# Tuning a minibinder against adenine phosphoribosyltransferase

The target is adenine phosphoribosyltransferase from Kribbella.

Target sequence: MSRTAVARVDGDLRRRLVAAFTWTWDRGVYAGYANLTGWWRDADLIRELGPALGSLYDVRPTVVVGPVSRGALVGALTAAALGVGFVEVRKNAGQATDSDRWVLRTTGPDYQDRHVVFGFRRNLIQAGDRVLMVDDWAATGETARVVRALVEDCGAQWIGAACIVDGLDDARFRHELPLRALLDVRNL

Starting minibinder: MDVKIGEDYVEYKGKKYEFDKASGHFRVFLFDTEENNKLVRVRIFVFKNEDGELEADIFVEEIK

Structure prediction before any mutation:
Amino acid sequence: MSRTAVARVDGDLRRRLVAAFTWTWDRGVYAGYANLTGWWRDADLIRELGPALGSLYDVRPTVVVGPVSRGALVGALTAAALGVGFVEVRKNAGQATDSDRWVLRTTGPDYQDRHVVFGFRRNLIQAGDRVLMVDDWAATGETARVVRALVEDCGAQWIGAACIVDGLDDARFRHELPLRALLDVRNL
Amino acid sequence: MDVKIGEDYVEYKGKKYEFDKASGHFRVFLFDTEENNKLVRVRIFVFKNEDGELEADIFVEEIK
């Protein structure tokens, strides 16, 4: 993959995604909030996202994973397009009553000084699986790094992360993960 | 352009803008300002480059 991490996808799809995207913001905050609702509401875009995300890697997955919330939305679309199953990665899973039924990893503190426990039920991903992670937006890369660790804890092969937007705030993670995306945040 | 950057702020043309850590999907500073009697929208993406050093990509677009 080239230095941009933006996958070579149909240029028409990329233009339509950009056209349906808006920044919303509170002037007193000076920070943009991404408004992704135009993507989900558009019937053509919702139909096309899964195949596009599924095409970003040459290795054929046996299963797609997606972290809640929006990773589960776009991950399920991608799994369906690829004809494979889907595993939802839950946040703060593994309640005390059944924690031994979960594969869990905890992040370090995020940018809000919070720890997040990620996981899914044991045996949904097994040795021999080839796993593609799908999410809407990559920012710090911490979710992808933790999900990779979860996948490898199961003895499965990690393919990489596929996102709609590459917004990584640390360029070193793009090749390390790897991450591939339909859009670069700089183009929004 | 004269810009100073930190992990949680930028200083653009002498004015400081602080990043709201509660925002979930972005590291993009976005604001409208006046330059040469035109209204412009400034977007600044702050990130760590391949050497681990802070860098900014700055985009300025004229608006009506």
């Amino acid at each position: 993959m080239s230095r941009t991490a933006v996958a070579r996808v149909d240029g028409d799809l990329r233009r339509r995604l950009v056209a349906a995207f808006t920044w919303t913001w509170d002037r007193g905050v000076y920070a943009g909030y991404a408004n992704l609702t135009g993507w989900w509401r558009d019937a053509d875009l919702i139909r096309e996202l899964g195949p596009a995300l599924g095409s970003l890697y040459d290795v054929r997955p046996t299963v797609v994973v997606g972290p809640v919330s929006r990773g589960a939305l776009v991950g399920a679309l991608t799994a369906a397009a690829l004809g494979v199953g889907f595993v939802e990665v839950r946040k703060n899973a593994g309640q005390a009553t059944d924690s031994d039924r979960w594969v869990l990893r905890t992040t370090g503190p995020d940018y809000q000084d919070r720890h997040v426990v990620f996981g899914f039920r044991r045996n949904l991903i097994q040795a021999g699986d080839r796993v593609l992670m799908v999410d809407d937006w990559a920012a710090t890369g911490e979710t992808a790094r933790v999900v990779r660790a979860l996948v490898e804890d199961c003895g499965a092969q990690w393919i990489g992360a596929a996102c709609i937007v590459d917004g990584l705030d640390d360029a070193r993670f793009r090749h390390e993960l790897p991450l591939r995306a339909l859009l670069d945040v700089r183009n929004l | 352009m004269d810009v100073k950057i930190g992990e949680d702020y930028v200083e653009y043309k002498g004015k400081k803008y602080e990043f709201d850590k509660a925002s979930g999907h972005f590291r993009v500073f976005l604001f409208d300002t006046e330059e040469n009697n035109k209204l412009v929208r400034v977007r600044i993406f702050v990130f760590k480059n391949e050497d681990g050093e802070l860098e900014a990509d700055i985009f300025v677009e004229e608006i009506k």

Every structure and binding verdict here comes from computation, with no experimental measurement behind it.

## The binder's loop and neighboring strands

Problem: Binder Y17 rests against target Y30, and binder G24 grazes target Y111. What happens with Y17F and G24R?

Solution: Predicted affinity rises, and this candidate becomes the baseline. F17 keeps the aromatic contact, while R24 hydrogen-bonds to target Y111 and Q112, despite the like charge of target R114 nearby. Arginine's reach plausibly helps, though neither mutation is tested alone.

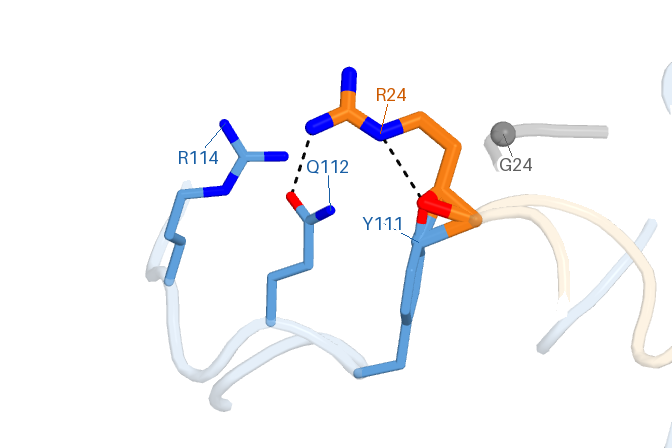
G24R beside target Y111, Q112 and R114, with the old side chain gray, the new one orange and target residues blue. Here and below, any dashes link polar atoms that lie close in one sampled model; only those that persist from model to model count as bonds in the text.

Problem: Binder A22 skims target A31 and Y111. Binder L30 lies against target W23 and W25 and pairs its backbone with target Y30. How do A22M and L30N fare?

Solution: Predicted binding is greatly reduced, and the model cannot place the binder with confidence. Polar asparagine is probably a poor partner for two tryptophan rings, but the bulkier M22 could also interfere.

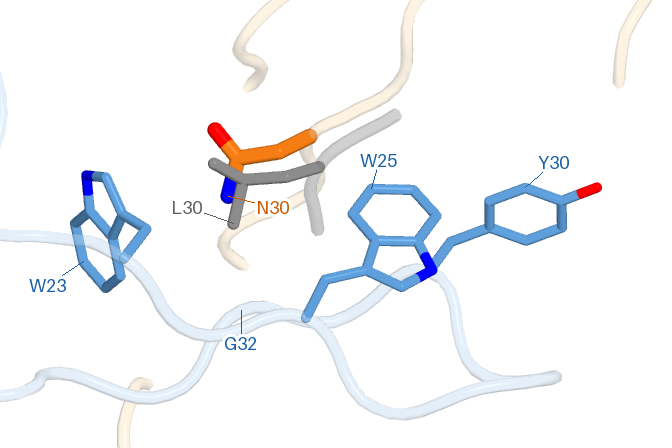
L30N with target W23, W25, Y30 and G32.

Problem: Binder R24 bonds to target Y111 and Q112, binder F29 meets target Y30, and binder K48 makes backbone hydrogen bonds with target D169 and A171. What do R24N, F29D and K48R do?

Solution: The predicted effect is negative. R48 preserves the backbone bonds, but neither N24 nor D29 holds a steady contact, and binder V28 loses its backbone bond to target G32. The shorter polar replacements are the likelier culprits.

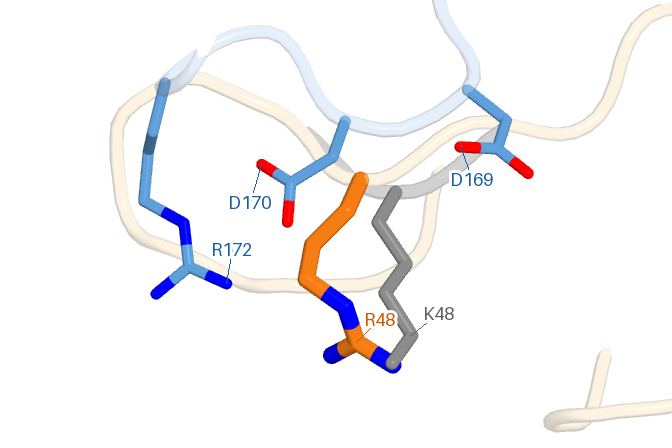
K48R with target D169, D170 and R172.

Problem: Binder F26 sits among target W23, Y33, A34 and W137, while binder F29 leans on target Y30. What follows from F26Y and F29I?

Solution: Predicted binding is essentially unchanged, so the baseline stays. The binder shifts, leaving Y26 only brushing target T140 and D169, while I29 still reaches target Y30. A new salt bridge from binder R24 to target D136 may offset the lost packing.

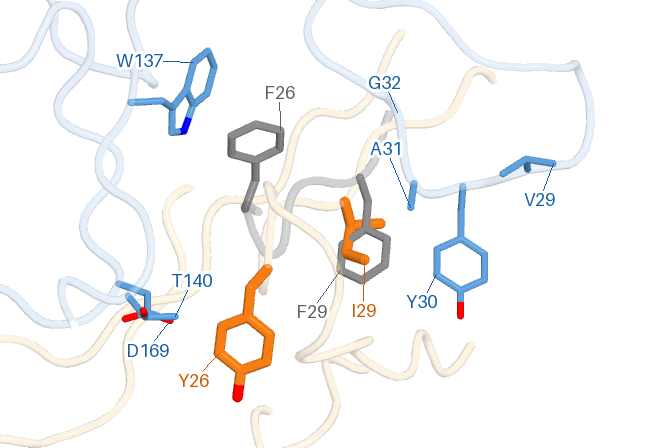
F26Y and F29I with target residues including Y30, W137, T140 and D169.

Problem: Binder K21 touches target V29, binder F26 occupies its largely aromatic patch, and binder L30 covers target W23 and W25. How does the model judge K21P, F26I and L30I?

Solution: This candidate is predicted to bind more weakly. P21 has no stable partner, and I26 retains only target W137. I30 keeps leucine's contacts and adds target G32, so the loop mutations seem more likely to be responsible.

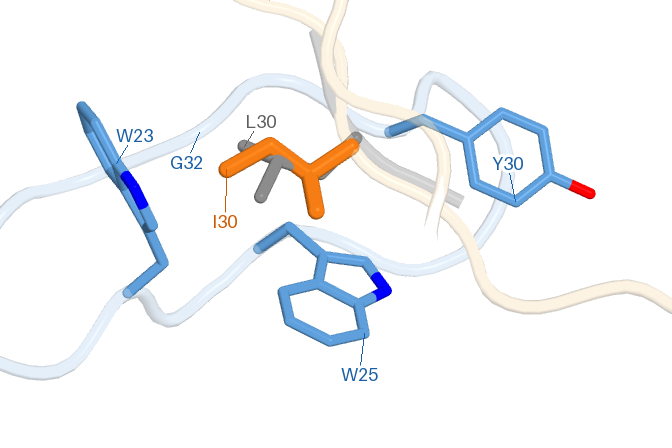
L30I with target W23, W25, Y30 and G32.

Problem: Binder H25 grazes target A139, binder F26 contacts target W23, Y33, A34 and W137, and binder L30 meets target W23 and W25. What about H25G, F26M and L30I?

Solution: Predicted binding is improved, and all three mutations enter the baseline. The G25 backbone bonds to target D169, M26 settles against target G167, V185 and R186, and I30 keeps both tryptophans. Binder R24 moves from target Y111 to T140. Glycine's backbone freedom and methionine's flexible side chain may together let the loop find a better seat.

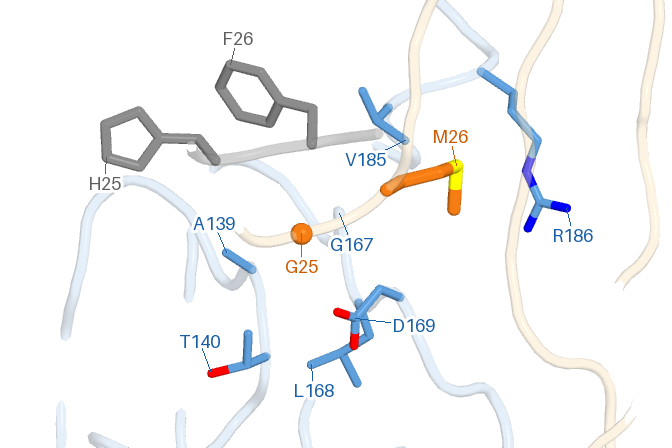
F26M and H25G with target residues including A139, G167, D169, V185 and R186.

## Around target Y30

Problem: Binder K15 lies along target Y30, while binder F29 now only skims the target stretch from V29 to G32. What is the effect of K15E and F29L?

Solution: Predicted affinity falls sharply. L29 contacts target Y30, but E15 loses touch with it. Lysine's long, positively tipped chain may suit an aromatic face better than glutamate does, though losing the F29 ring could matter too.

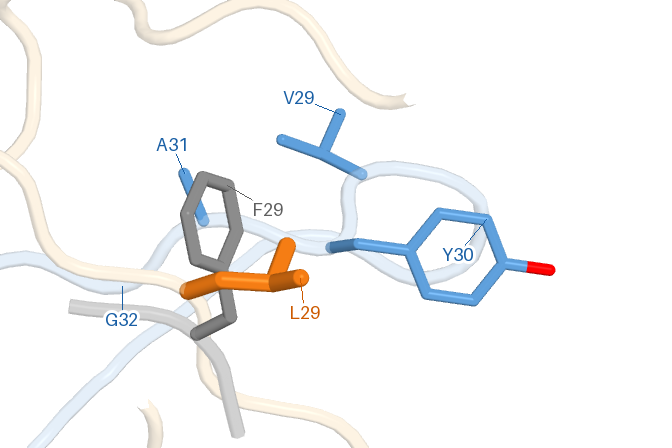
F29L with target V29, Y30, A31 and G32.

Problem: Binder F29 lightly meets that same stretch, binder D32 grazes target W25, and binder R41 rests on that tryptophan. Where do F29L, D32Q and R41V lead?

Solution: By the model, this candidate is much less likely to bind. L29 contacts target A31, while Q32 and V41 keep their predecessors' partner. Binder K15 and F17 both lose target Y30, which may explain the drop, although no single mutation can be blamed.

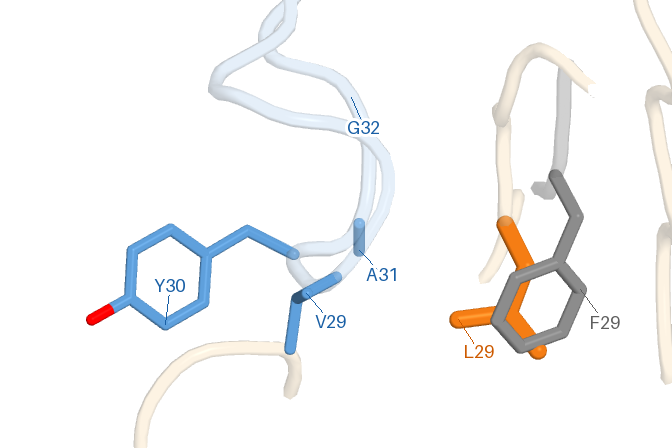
F29L beside the target stretch from V29 to G32.

Problem: Binder F17 sits against target Y30, which binder F29 only brushes. How do F17Y and F29I perform?

Solution: The predicted effect is strongly negative. I29 gains target Y30, but binder Y17 and K15 lose it, and binder R24 no longer lies against target T140. Tyrosine reached Y30 in the starting design, and F29I appeared in a neutral candidate, so the cost probably depends on the surrounding residues.

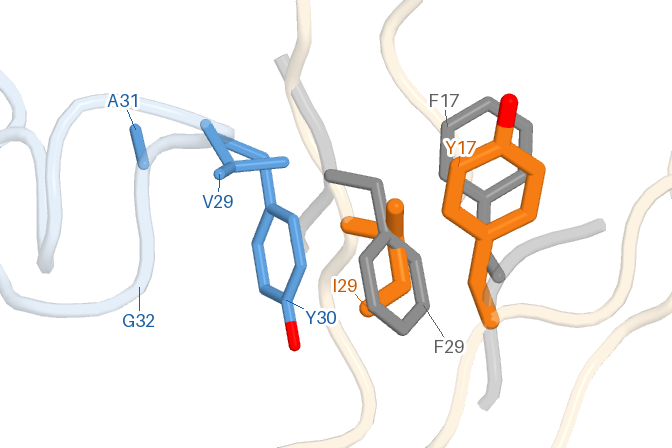
F29I and F17Y with target V29, Y30, A31 and G32.

## Target T140 and the C-terminal region

Problem: Binder R24 hydrogen-bonds to target T140, and binder E50 touches target A171. What comes of R24V and E50Q?

Solution: This candidate is predicted to bind far more weakly. V24 still touches target T140, but its side chain cannot hydrogen-bond. Q50 keeps its contact and adds a bond to the backbone of target A171, so the missing arginine is the more plausible cause.

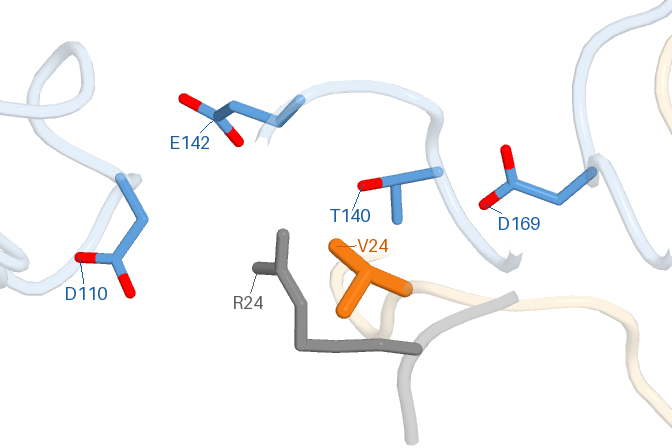
R24V with target D110, T140, E142 and D169.

Problem: Binder D51, in a loop, has no steady target partner, and binder F59, on the last strand, lies against target R186. What do D51K and F59K bring?

Solution: Predicted affinity rises, and both lysines join the baseline. K51 just reaches target R172, and K59 maintains the contact with target R186. Elsewhere, binder F29 regains target Y30, and binder R43 switches its hydrogen bond from the backbone of target R186 to that of L188. With both lysines near arginines, the contacts do not readily explain the gain.

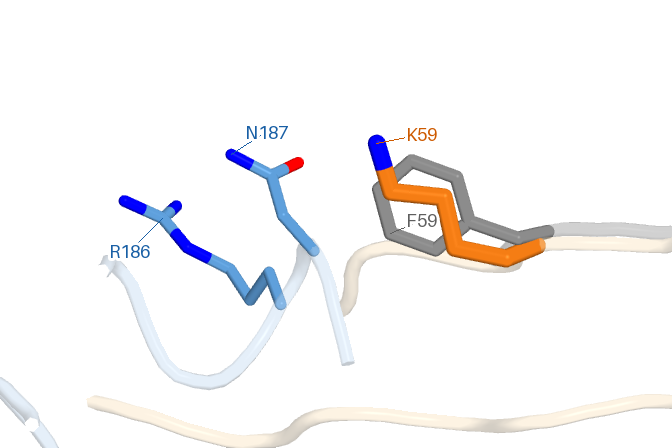
F59K with target R186 and N187.

Problem: Binder M26 nestles among target G167, L168, V185 and R186, while binder F47 spans target D169 and R186. How does a candidate with M26V and F47E compare?

Solution: Predicted binding is sharply reduced. E47 keeps both partners and even forms a salt bridge with target R186. V26 retains the backbone bond to target G167 but loses target L168 and R186. The new charge pair apparently cannot make up for a shorter residue 26, a missing aromatic ring, or both.

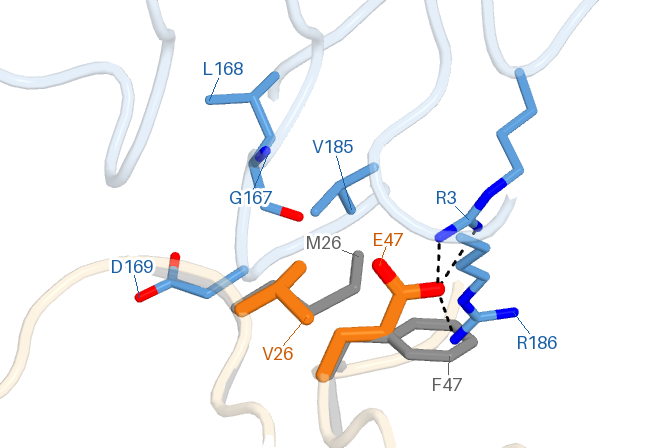
M26V and F47E with target residues including G167, L168, D169, V185 and R186.

Problem: Binder G25 makes glancing contact with target A139, T140, G167 and D169, and binder E50 rests on target A171. What happens with G25M and E50V?

Solution: Predicted affinity falls steeply. M25 finds no lasting contact, and V50 only skims target A171 and R172. Binder M26 also loses target G167 and V185, suggesting that a large side chain at position 25 unseats the loop, though E50V may contribute.

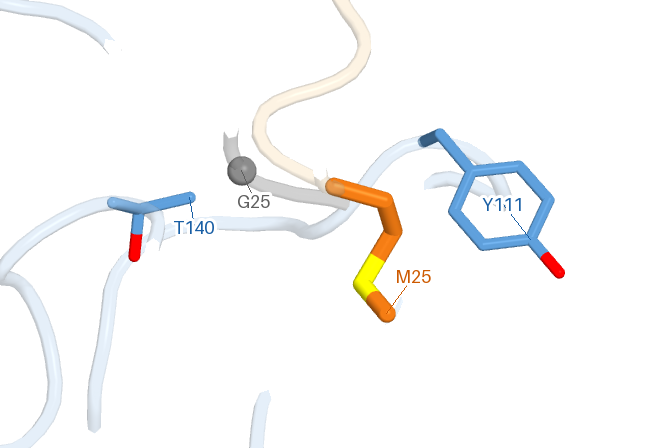
G25M near target Y111 and T140, with the old binder laid onto the new pose.

Problem: Binder R24 bonds to target T140 and now forms a salt bridge with target E142, while binder F45 covers target V185 and R186. What results from R24M and F45Y?

Solution: The model makes this candidate far less likely to bind. Y45 keeps phenylalanine's partners, but M24 merely grazes target T140, with neither polar interaction. As with valine, a nonpolar side chain seems unable to replace arginine here, although the added hydroxyl on Y45 may carry its own cost.

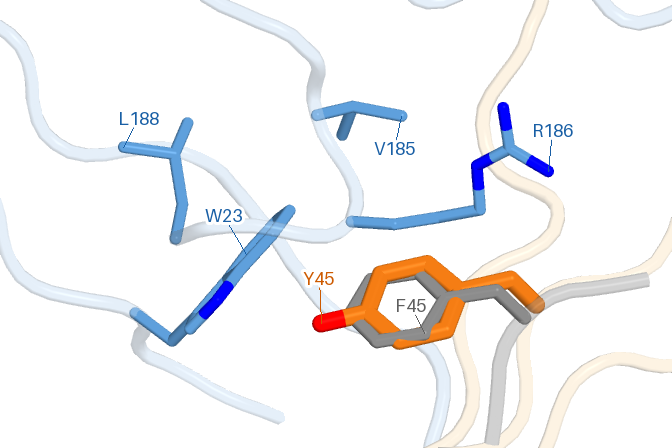
F45Y with target W23, V185, R186 and L188.

Problem: Binder K21 touches target V29, binder R43 bonds to the backbone of target L188, and binder E55 has no stable target contact. How do K21P, R43F and E55Q fare?

Solution: Predicted binding is about the same, and the baseline stands. F43 trades the hydrogen bond for contact with target W23, while P21 and Q55 have no steady partners. Binder R24 gains a salt bridge to target D169, but binder M26 loses its backbone bond to target G167. The gains and losses may simply cancel.

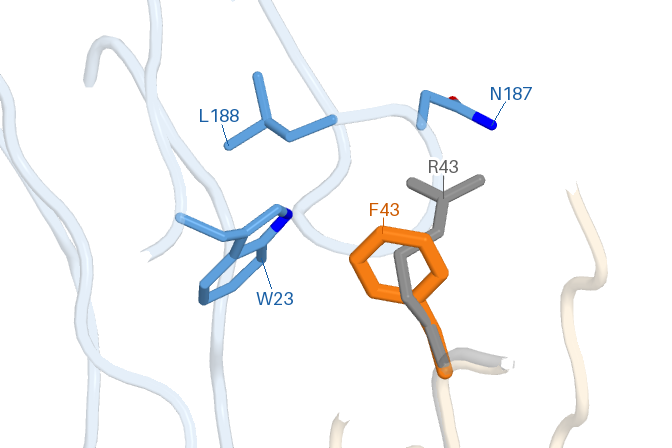
R43F with target W23, N187 and L188.

## The whole interface

The best design carries Y17F, G24R, H25G, F26M, L30I, D51K and F59K. Its modelled interface is confident, and it is predicted to bind much more tightly than the starting design.

Final sequence: MDVKIGEDYVEYKGKKFEFDKASRGMRVFIFDTEENNKLVRVRIFVFKNEKGELEADIKVEEIK

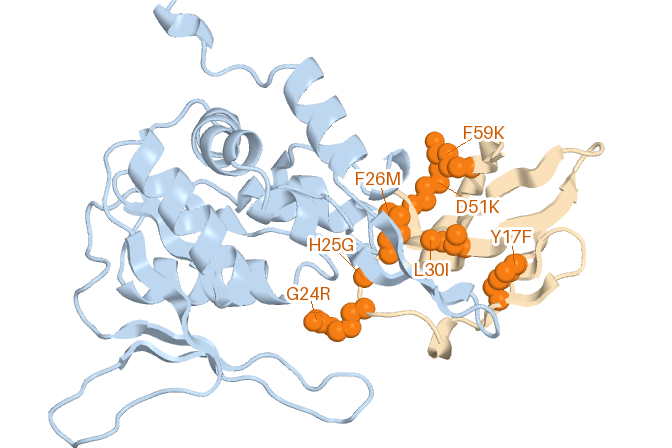
The final complex, with the target pale blue, the binder pale orange and side chains that differ from the start as orange spheres.

The predictions favor a binder anchored by backbone hydrogen bonds, from its V28 and I30 to target G32 and Y30, and from its K48 to target D169 and A171. Because mutations always come in groups, the side-chain preferences are inferences. A hydrophobic leucine or isoleucine at binder position 30 suits target W23 and W25. Binder K15, F17, F29 and F31 gather around target Y30, while binder F45, F47, D57 and K59 meet target R186, with D57 supplying a salt bridge.

In the binder's loop, the model prefers arginine at 24 to reach target T140 and E142, glycine at 25, and a long, flexible methionine at 26 to span target G167 to R186. It disfavors candidates with a polar residue at binder position 30, an acid at 15, 29 or 47, a bulky residue at 25, a short branched one at 26, or an uncharged replacement for R24.